# Fitting a minibinder to a bacterial glyoxalase-family protein

The binder covered a patch of β-strands, bordered by loops and a short helix, on a bacterial glyoxalase/fosfomycin resistance/dioxygenase domain-containing protein.

Target sequence: MHPILRAVEDTTCPLPLRVFPSSPGPHGPGHRRGRERTMSVTTTTHLNFRGAAREALEHYGSVFGGRAVVVTYKDAGAVTDEAEADRVLWGEVVGENGFHVMAYDVPSRLPHERGANPFFVSVRGDDGAEITALWERLAEDSEIVRPLEPSGWAPLYGMLTDRFGVTWVLDVTAPYAG

Starting binder: MSEEEKERVLMELLKQLAKAVLERDEEEIRRVEREIRRFIRENKPSPRLVLMVNEMMFPILQL

Predicted complex (target, then binder):
């Protein structure tokens, strides 16, 4: 069991055939809402690095259109090692398009090992041009695992591992006639 | 109190918490944690500010 990285609950498995149209309009969580149960929990991805968090957050801000907010160990009065004073104790990017991640740099006294294929972050939208633009910016200096292209279950689907070692899935949901 | 003022107060309390943790002062840690909870209860900072505080407390408490 990993101590906590906020474990990515993968409720976005590869495309179930029963993905129904959400309406293509804007959705808060649970656009099935007329049902009531709009949501009772939320998740926010918290990415853990060993010194790269500021650069990663700045990159994601440029990709997804948000501003990186960073609190360093020094800012919080929490420095245990002066070499790490400017590392990120907590930071985030929030985009107006709904993108949200947090990140920090694990201090050197705690273990940090990324491992192979530990998780991936799924970015899903309903606008192919928007997803393509995000992909192109995110793909800079990245390893393409599956190129962004039409598939039998999605108008666009792609997977890449970026230069910070985070693996992303980007896809477009098909509109449905209901 | 504005959200900016609430953030400044909460950041100062988080700095006090970090100092107490670095000094291993358990009584002070508990006192500052109570003050953070009290401030949140009484001043109702935005959900986003509460989330920020909660996410910062975890790495601070592991110092």
């Amino acid at each position: 069991m990993h101590p906590i990285l906020r474990a990515v609950e993968d409720t976005t498995c590869p495309l179930p055939l029963r993905v129904f149209p959400s309406s293509p309009g804007p959705h808060g969580p649970g656009h099935r809402r007329g049902r009531e149960r709009t949501m009772s929990v939320t998740t926010t991805t918290h990415l853990n690095f060993r010194g790269a968090a500021r650069e990663a957050l700045e990159h994601y801000g440029s990709v997804f259109g948000g501003r990186a907010v960073v609190v360093t160990y020094k800012d919080a009065g929490a420095v245990t090692d002066e070499a790490e004073a400017d590392r990120v104790l907590w930071g985030e990017v929030v985009g107006e398009n709904g993108f949200h991640v947090m990140a920090y740099d694990v201090p050197s006294r705690l273990p940090h090992e990324r491992g192979a294929n530990p998780f991936f972050v799924s970015v899903r939208g309903d606008d192919g041009a928007e997803i393509t633009a995000l992909w192109e910016r995110l793909a800079e200096d990245s390893e393409i695992v599956r190129p962004l292209e039409p598939s039998g279950w999605a108008p666009l689907y792609g997977m890449l591992t970026d230069r910070f070692g985070v693996t992303w899935v980007l896809d477009v949901t098909a509109p449905y006639a209901g | 109190m504005s959200e900016e003022e609430k953030e400044r107060v909460l950041m100062e309390l988080l700095k006090q918490l970090a100092k107490a943790v670095l000094e291993r002062d358990e009584e002070e840690i508990r006192r500052v944690e109570r003050e953070i909870r009290r401030f949140i209860r009484e001043n109702k900072p935005s959900p986003r500010l509460v989330l920020m505080v909660n996410e910062m407390m975890f790495p601070i408490l592991q110092l």

The binder's third helix lay across the target's Val71, Leu89, Trp90, Met102 and Tyr104, flanked by polar contacts with Glu92 and Arg109. Its first helix rested on the target's Ala76 and Ala78. All structures and outcomes here were computed, and none was measured in an experiment.

## 1. Pro59Val

Replacing the binder's Pro59 with valine improved predicted binding. Valine kept proline's contacts with the target's Leu89 and Tyr104 and added Tyr73, while binder Leu63 reached target Thr80. Better nonpolar packing probably helped, as might removing a proline from the third helix. The replacement was kept.

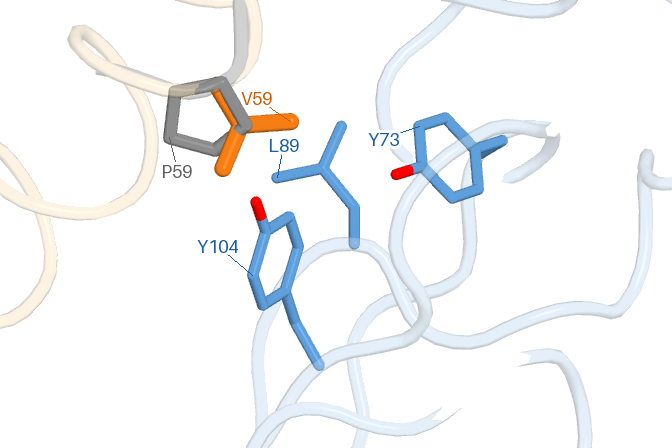
Pro59Val beside Tyr73, Leu89 and Tyr104, with the old side chain gray, the new one orange and target residues blue. Here and below, any dashes link polar atoms that lie close in one sampled model; the text counts only contacts that most of the models share.

## 2. Leu51Ile and Met56Glu

With Leu51Ile and Met56Glu, the candidate was far less likely to bind, by the model. No reliable pose emerged. Leu51 had touched the target's Met102, and Met56 its Val71, Leu89 and Trp90. A charge in that greasy patch was a plausible cause, though isoleucine may have contributed.

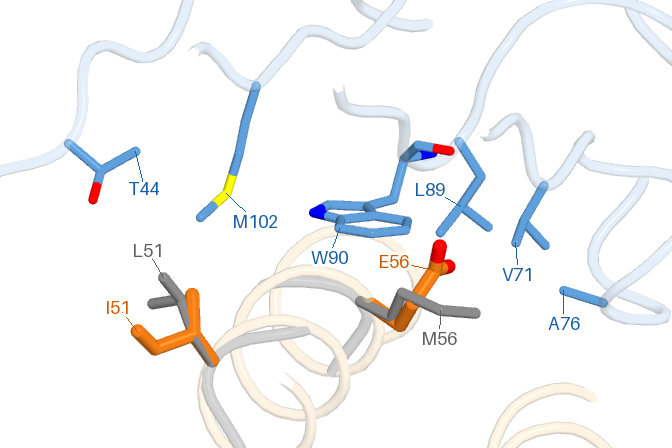
Met56Glu and Leu51Ile laid onto the earlier pose, near Val71, Leu89, Trp90 and Met102.

## 3. Lys15Val and Leu63Tyr

Lys15Val with Leu63Tyr sharply reduced predicted binding. Valine still touched the target's Ala76. At the binder's tip, tyrosine added packing on target Tyr73 and Arg109 and a hydrogen bond to Ala78's backbone, but Leu63's backbone bond to Arg109 disappeared. These contacts did not readily explain so large a drop.

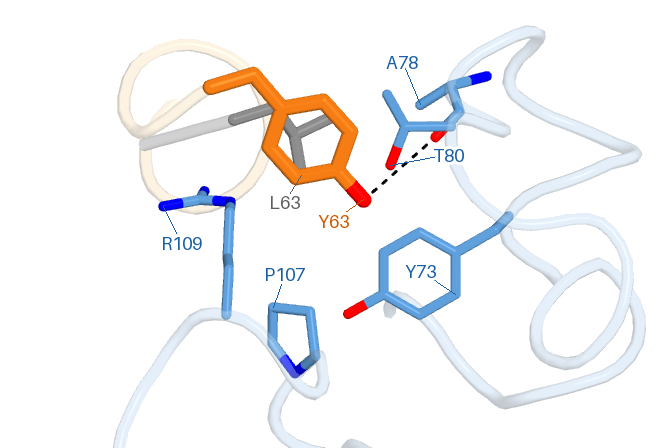
Leu63Tyr among Tyr73, Ala78, Thr80 and Arg109.

## 4. Glu7Asp and Met52Lys

Glu7Asp and Met52Lys made binding more likely, by the model, and both were kept. Position 7 had no stable target contact, and lysine lay against the target's Trp90 as methionine had. Lysine can pair favorably with an aromatic ring, but the unchanged contacts left the gain unexplained.

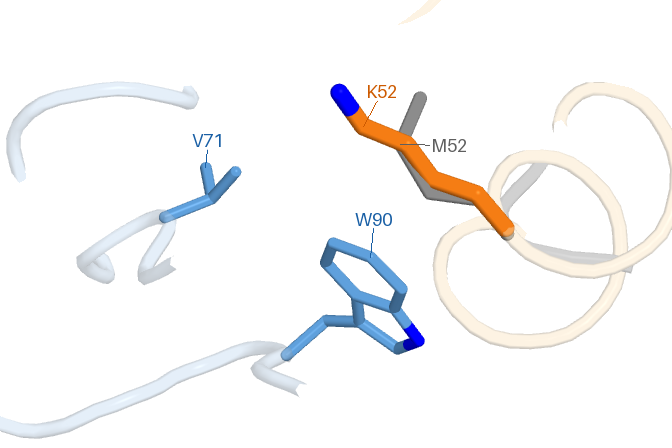
Met52Lys beside Val71 and Trp90.

## 5. Lys15Arg

Predicted binding was essentially unchanged by Lys15Arg. Arginine retained the contact with the target's Ala76 and added a hydrogen bond to Asp75's backbone, perhaps worth little in competition with water. It was not adopted here.

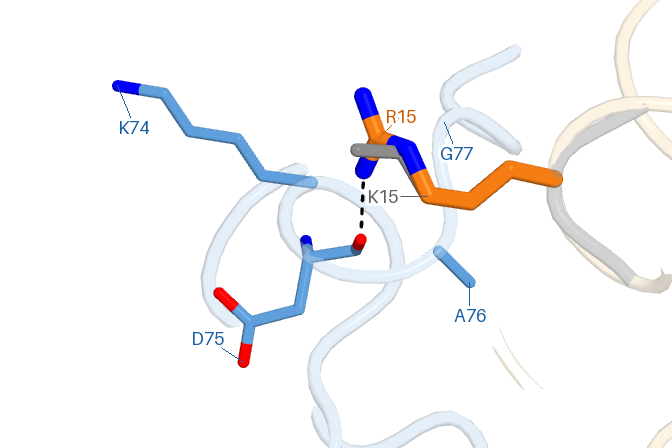
Lys15Arg near Asp75 and Ala76, with the old binder laid onto the new pose.

## 6. Ile60Val and Leu63Phe

Combining Ile60Val with Leu63Phe reduced predicted binding. Either residue at 60 only grazed the target's Leu89. Phenylalanine added contacts with target Tyr73 and Pro107 but lost the backbone bond to Arg109. Binder Arg48 gained target His100, while binder Leu22 left Ala78, so the ring may have disturbed neighboring packing.

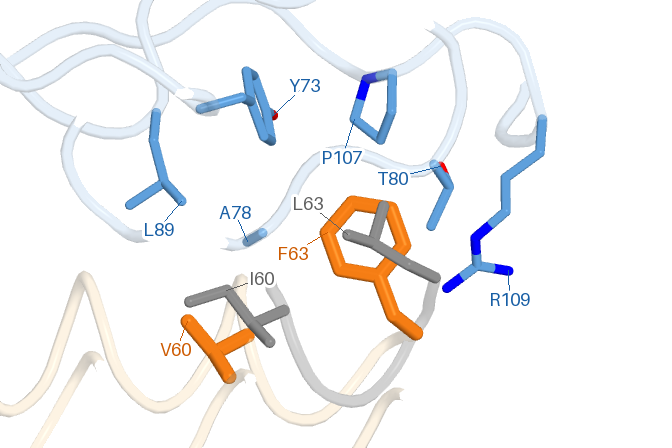
Leu63Phe and Ile60Val near Tyr73, Ala78, Leu89, Pro107 and Arg109.

## 7. Leu14Thr

Leu14Thr left predicted binding about the same. Both side chains merely brushed the target's Ala76, suggesting that this first-helix position contributed little. Leucine stayed.

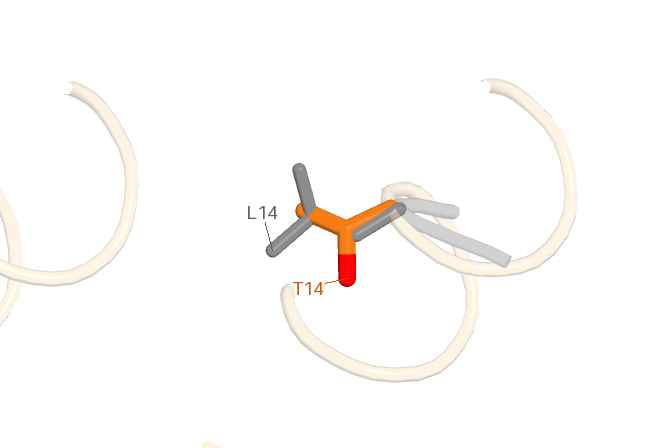
Leu14Thr, with no target residue close enough to draw.

## 8. Met56Arg and Leu63Ser

Predicted binding fell steeply with Met56Arg and Leu63Ser. The model could not place the binder with confidence. Arginine put a charge where methionine had met the target's Val71, Leu89 and Trp90, and serine removed much of the side chain that had covered Ala78 and Thr80. Either could have been responsible.

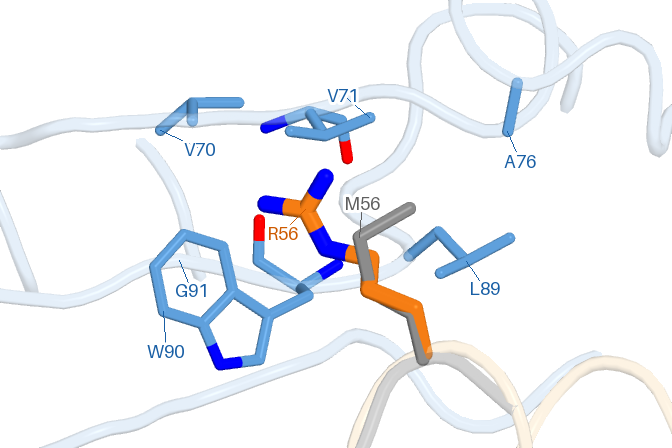
Met56Arg laid onto the earlier pose, near Val71, Leu89 and Trp90.

## 9. Ala18Trp and Leu51Trp

The candidate carrying Ala18Trp and Leu51Trp was much less likely to bind, by the model. Again there was no dependable pose. Alanine had sat against the target's Ala78 and leucine against Met102, and one or both sites probably lacked room for tryptophan.

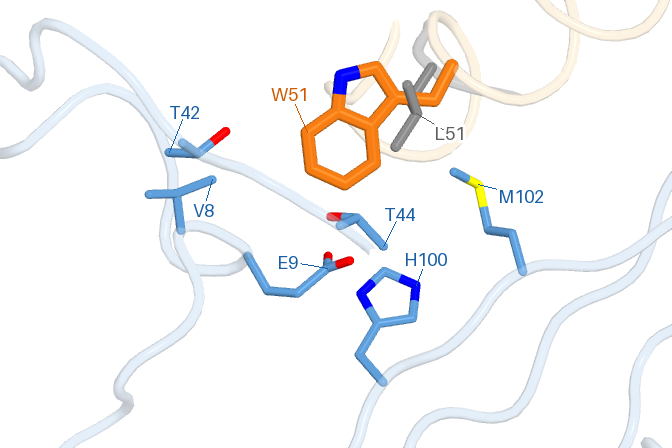
Leu51Trp near Thr44, His100 and Met102.

## 10. Lys15Arg and Glu55Phe

Lys15Arg together with Glu55Phe improved predicted binding. Arginine stayed on the target's Ala76. Glutamate had touched target Met102, whereas phenylalanine packed against His46, Trp90 and Tyr104. Binder Arg48 gained His100, although Leu22 lost its packing on Ala78 and Leu63 its backbone bond to Arg109.

Since Lys15Arg alone had been neutral, the gain probably came from giving the target's rings an aromatic partner in place of a charge. Both replacements entered the best design so far.

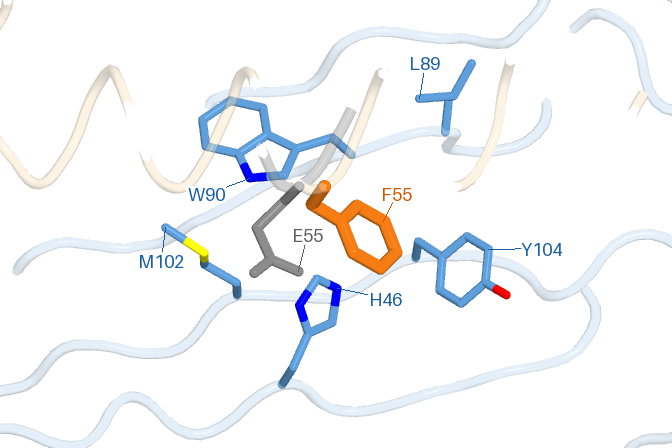
Glu55Phe among His46, Trp90, Met102 and Tyr104.

## 11. Leu14Thr and Leu51Gln

Leu14Thr and Leu51Gln made no appreciable difference to predicted binding. Position 14 remained marginal. Leu51 had been touching the target's Thr44 and Met102, and glutamine kept only Met102, so this site apparently tolerated a polar residue of similar size. Neither was kept.

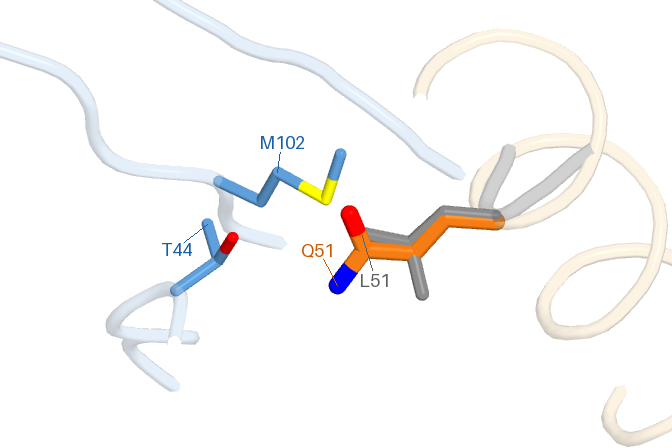
Leu51Gln beside Thr44 and Met102.

## 12. Leu22Ala and Phe55Tyr

Binding became less likely, by the model, with Leu22Ala and Phe55Tyr. Alanine gave up light contact with the target loop from Gly77 to Thr80. Tyrosine kept target His46 but traded Trp90 and Tyr104 for Met102. Its hydroxyl may have displaced the ring, though the two effects could not be separated.

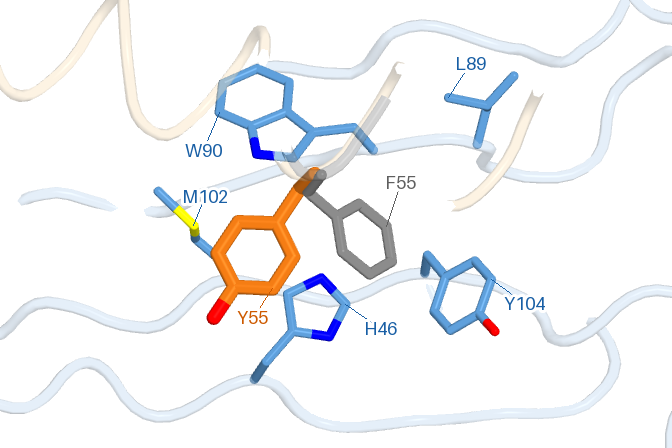
Phe55Tyr among His46, Trp90, Met102 and Tyr104.

## 13. Arg48Leu and Leu63Phe

Arg48Leu paired with Leu63Phe lowered predicted binding. Leucine at 48 retained the target's His100 but lost Val94 and the salt bridge to Glu92, and binder Leu51 left Thr44. Phenylalanine's extra contacts with target Tyr73 and Arg109 brought no net benefit.

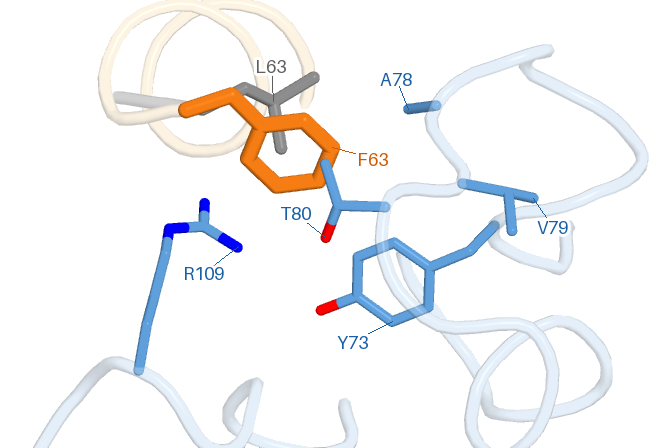
Leu63Phe near Tyr73, Ala78, Thr80 and Arg109.

## 14. Glu33Arg

After Glu33Arg, predicted binding held roughly level. Neither side chain at this second-helix position made lasting target contact, which probably explained why reversing the charge mattered little. Glutamate stayed.

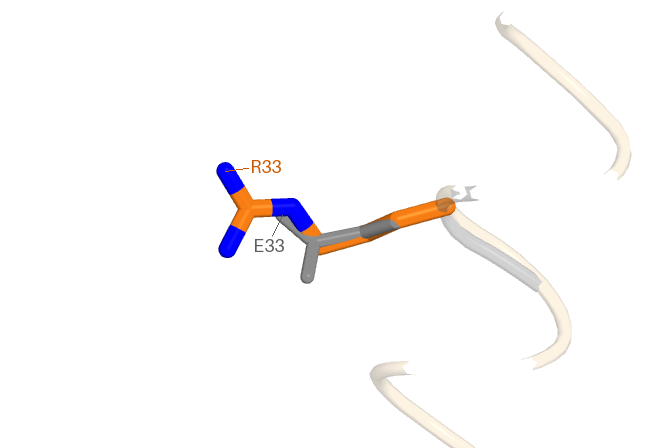
Glu33Arg, with the old binder laid onto the new pose and no target residue close enough to draw.

## 15. Arg48Thr

On its own, Arg48Thr reduced predicted binding. Short, uncharged threonine lost the salt bridge to the target's Glu92 and only skimmed His100 and Met102, while binder Leu51 again left Thr44. Arginine's charge and reach both seemed useful.

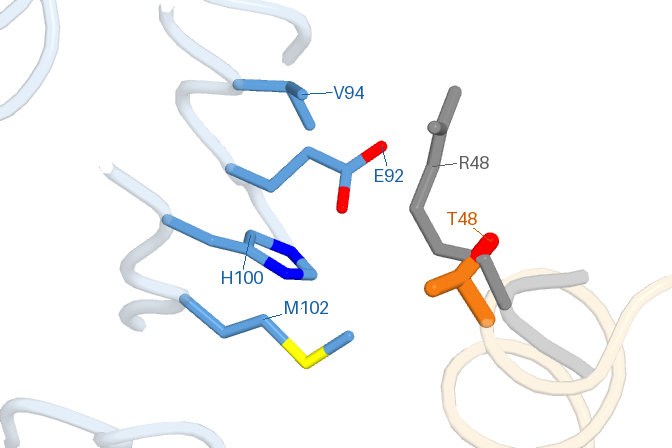
Arg48Thr near Glu92, Val94, His100 and Met102.

## 16. Lys52Met and Phe55Leu

Lys52Met and Phe55Leu greatly reduced predicted binding. Both new residues touched the target's Trp90, but leucine exchanged His46 and Tyr104 for Met102, and the binder shifted. Binder Leu22 and Leu63 regained their earlier contacts, but Arg48 lost His100, Leu51 lost Thr44, and Arg24 approached the like-charged target Arg109. Losing the aromatic ring, the lysine or both may have unseated the helix.

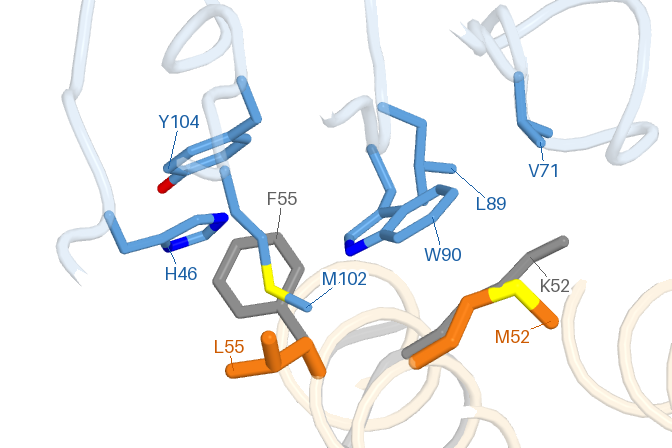
Phe55Leu and Lys52Met near His46, Trp90, Met102 and Tyr104.

## What the predictions favor

Candidate 10 was the best overall, carrying Glu7Asp, Lys15Arg, Met52Lys, Glu55Phe and Pro59Val. It had a confidently modelled interface and was far more likely to bind than the starting design, by the model.

Final binder: MSEEEKDRVLMELLRQLAKAVLERDEEEIRRVEREIRRFIRENKPSPRLVLKVNFMMFVILQL

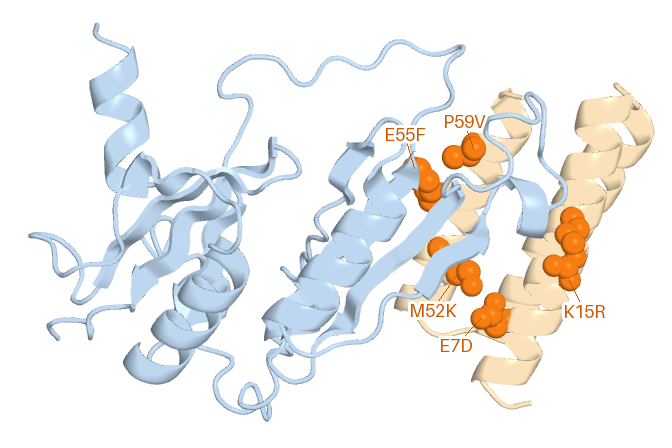
The final complex, with the target pale blue, the binder pale orange and side chains that differ from the start as orange spheres.

The predictions favor a nonpolar center on the binder's third helix: Phe55 against the target's His46, Trp90 and Tyr104, Met56 against Val71, Leu89 and Trp90, and Val59 against Tyr73, Leu89 and Tyr104. Around it, they favor Arg48 reaching target Glu92, probably Lys52 on Trp90, and Gln62 hydrogen-bonding to Arg109. Small Ala18 and aliphatic Leu63 suit the target loop around Ala78, while position 51 accepts leucine or glutamine.

The predictions argue against removing Arg48. They also caution against a charge at 56, tyrosine or leucine at 55, aromatics or serine at 63, and tryptophan at 18 or 51, although each of those was tried only alongside another replacement.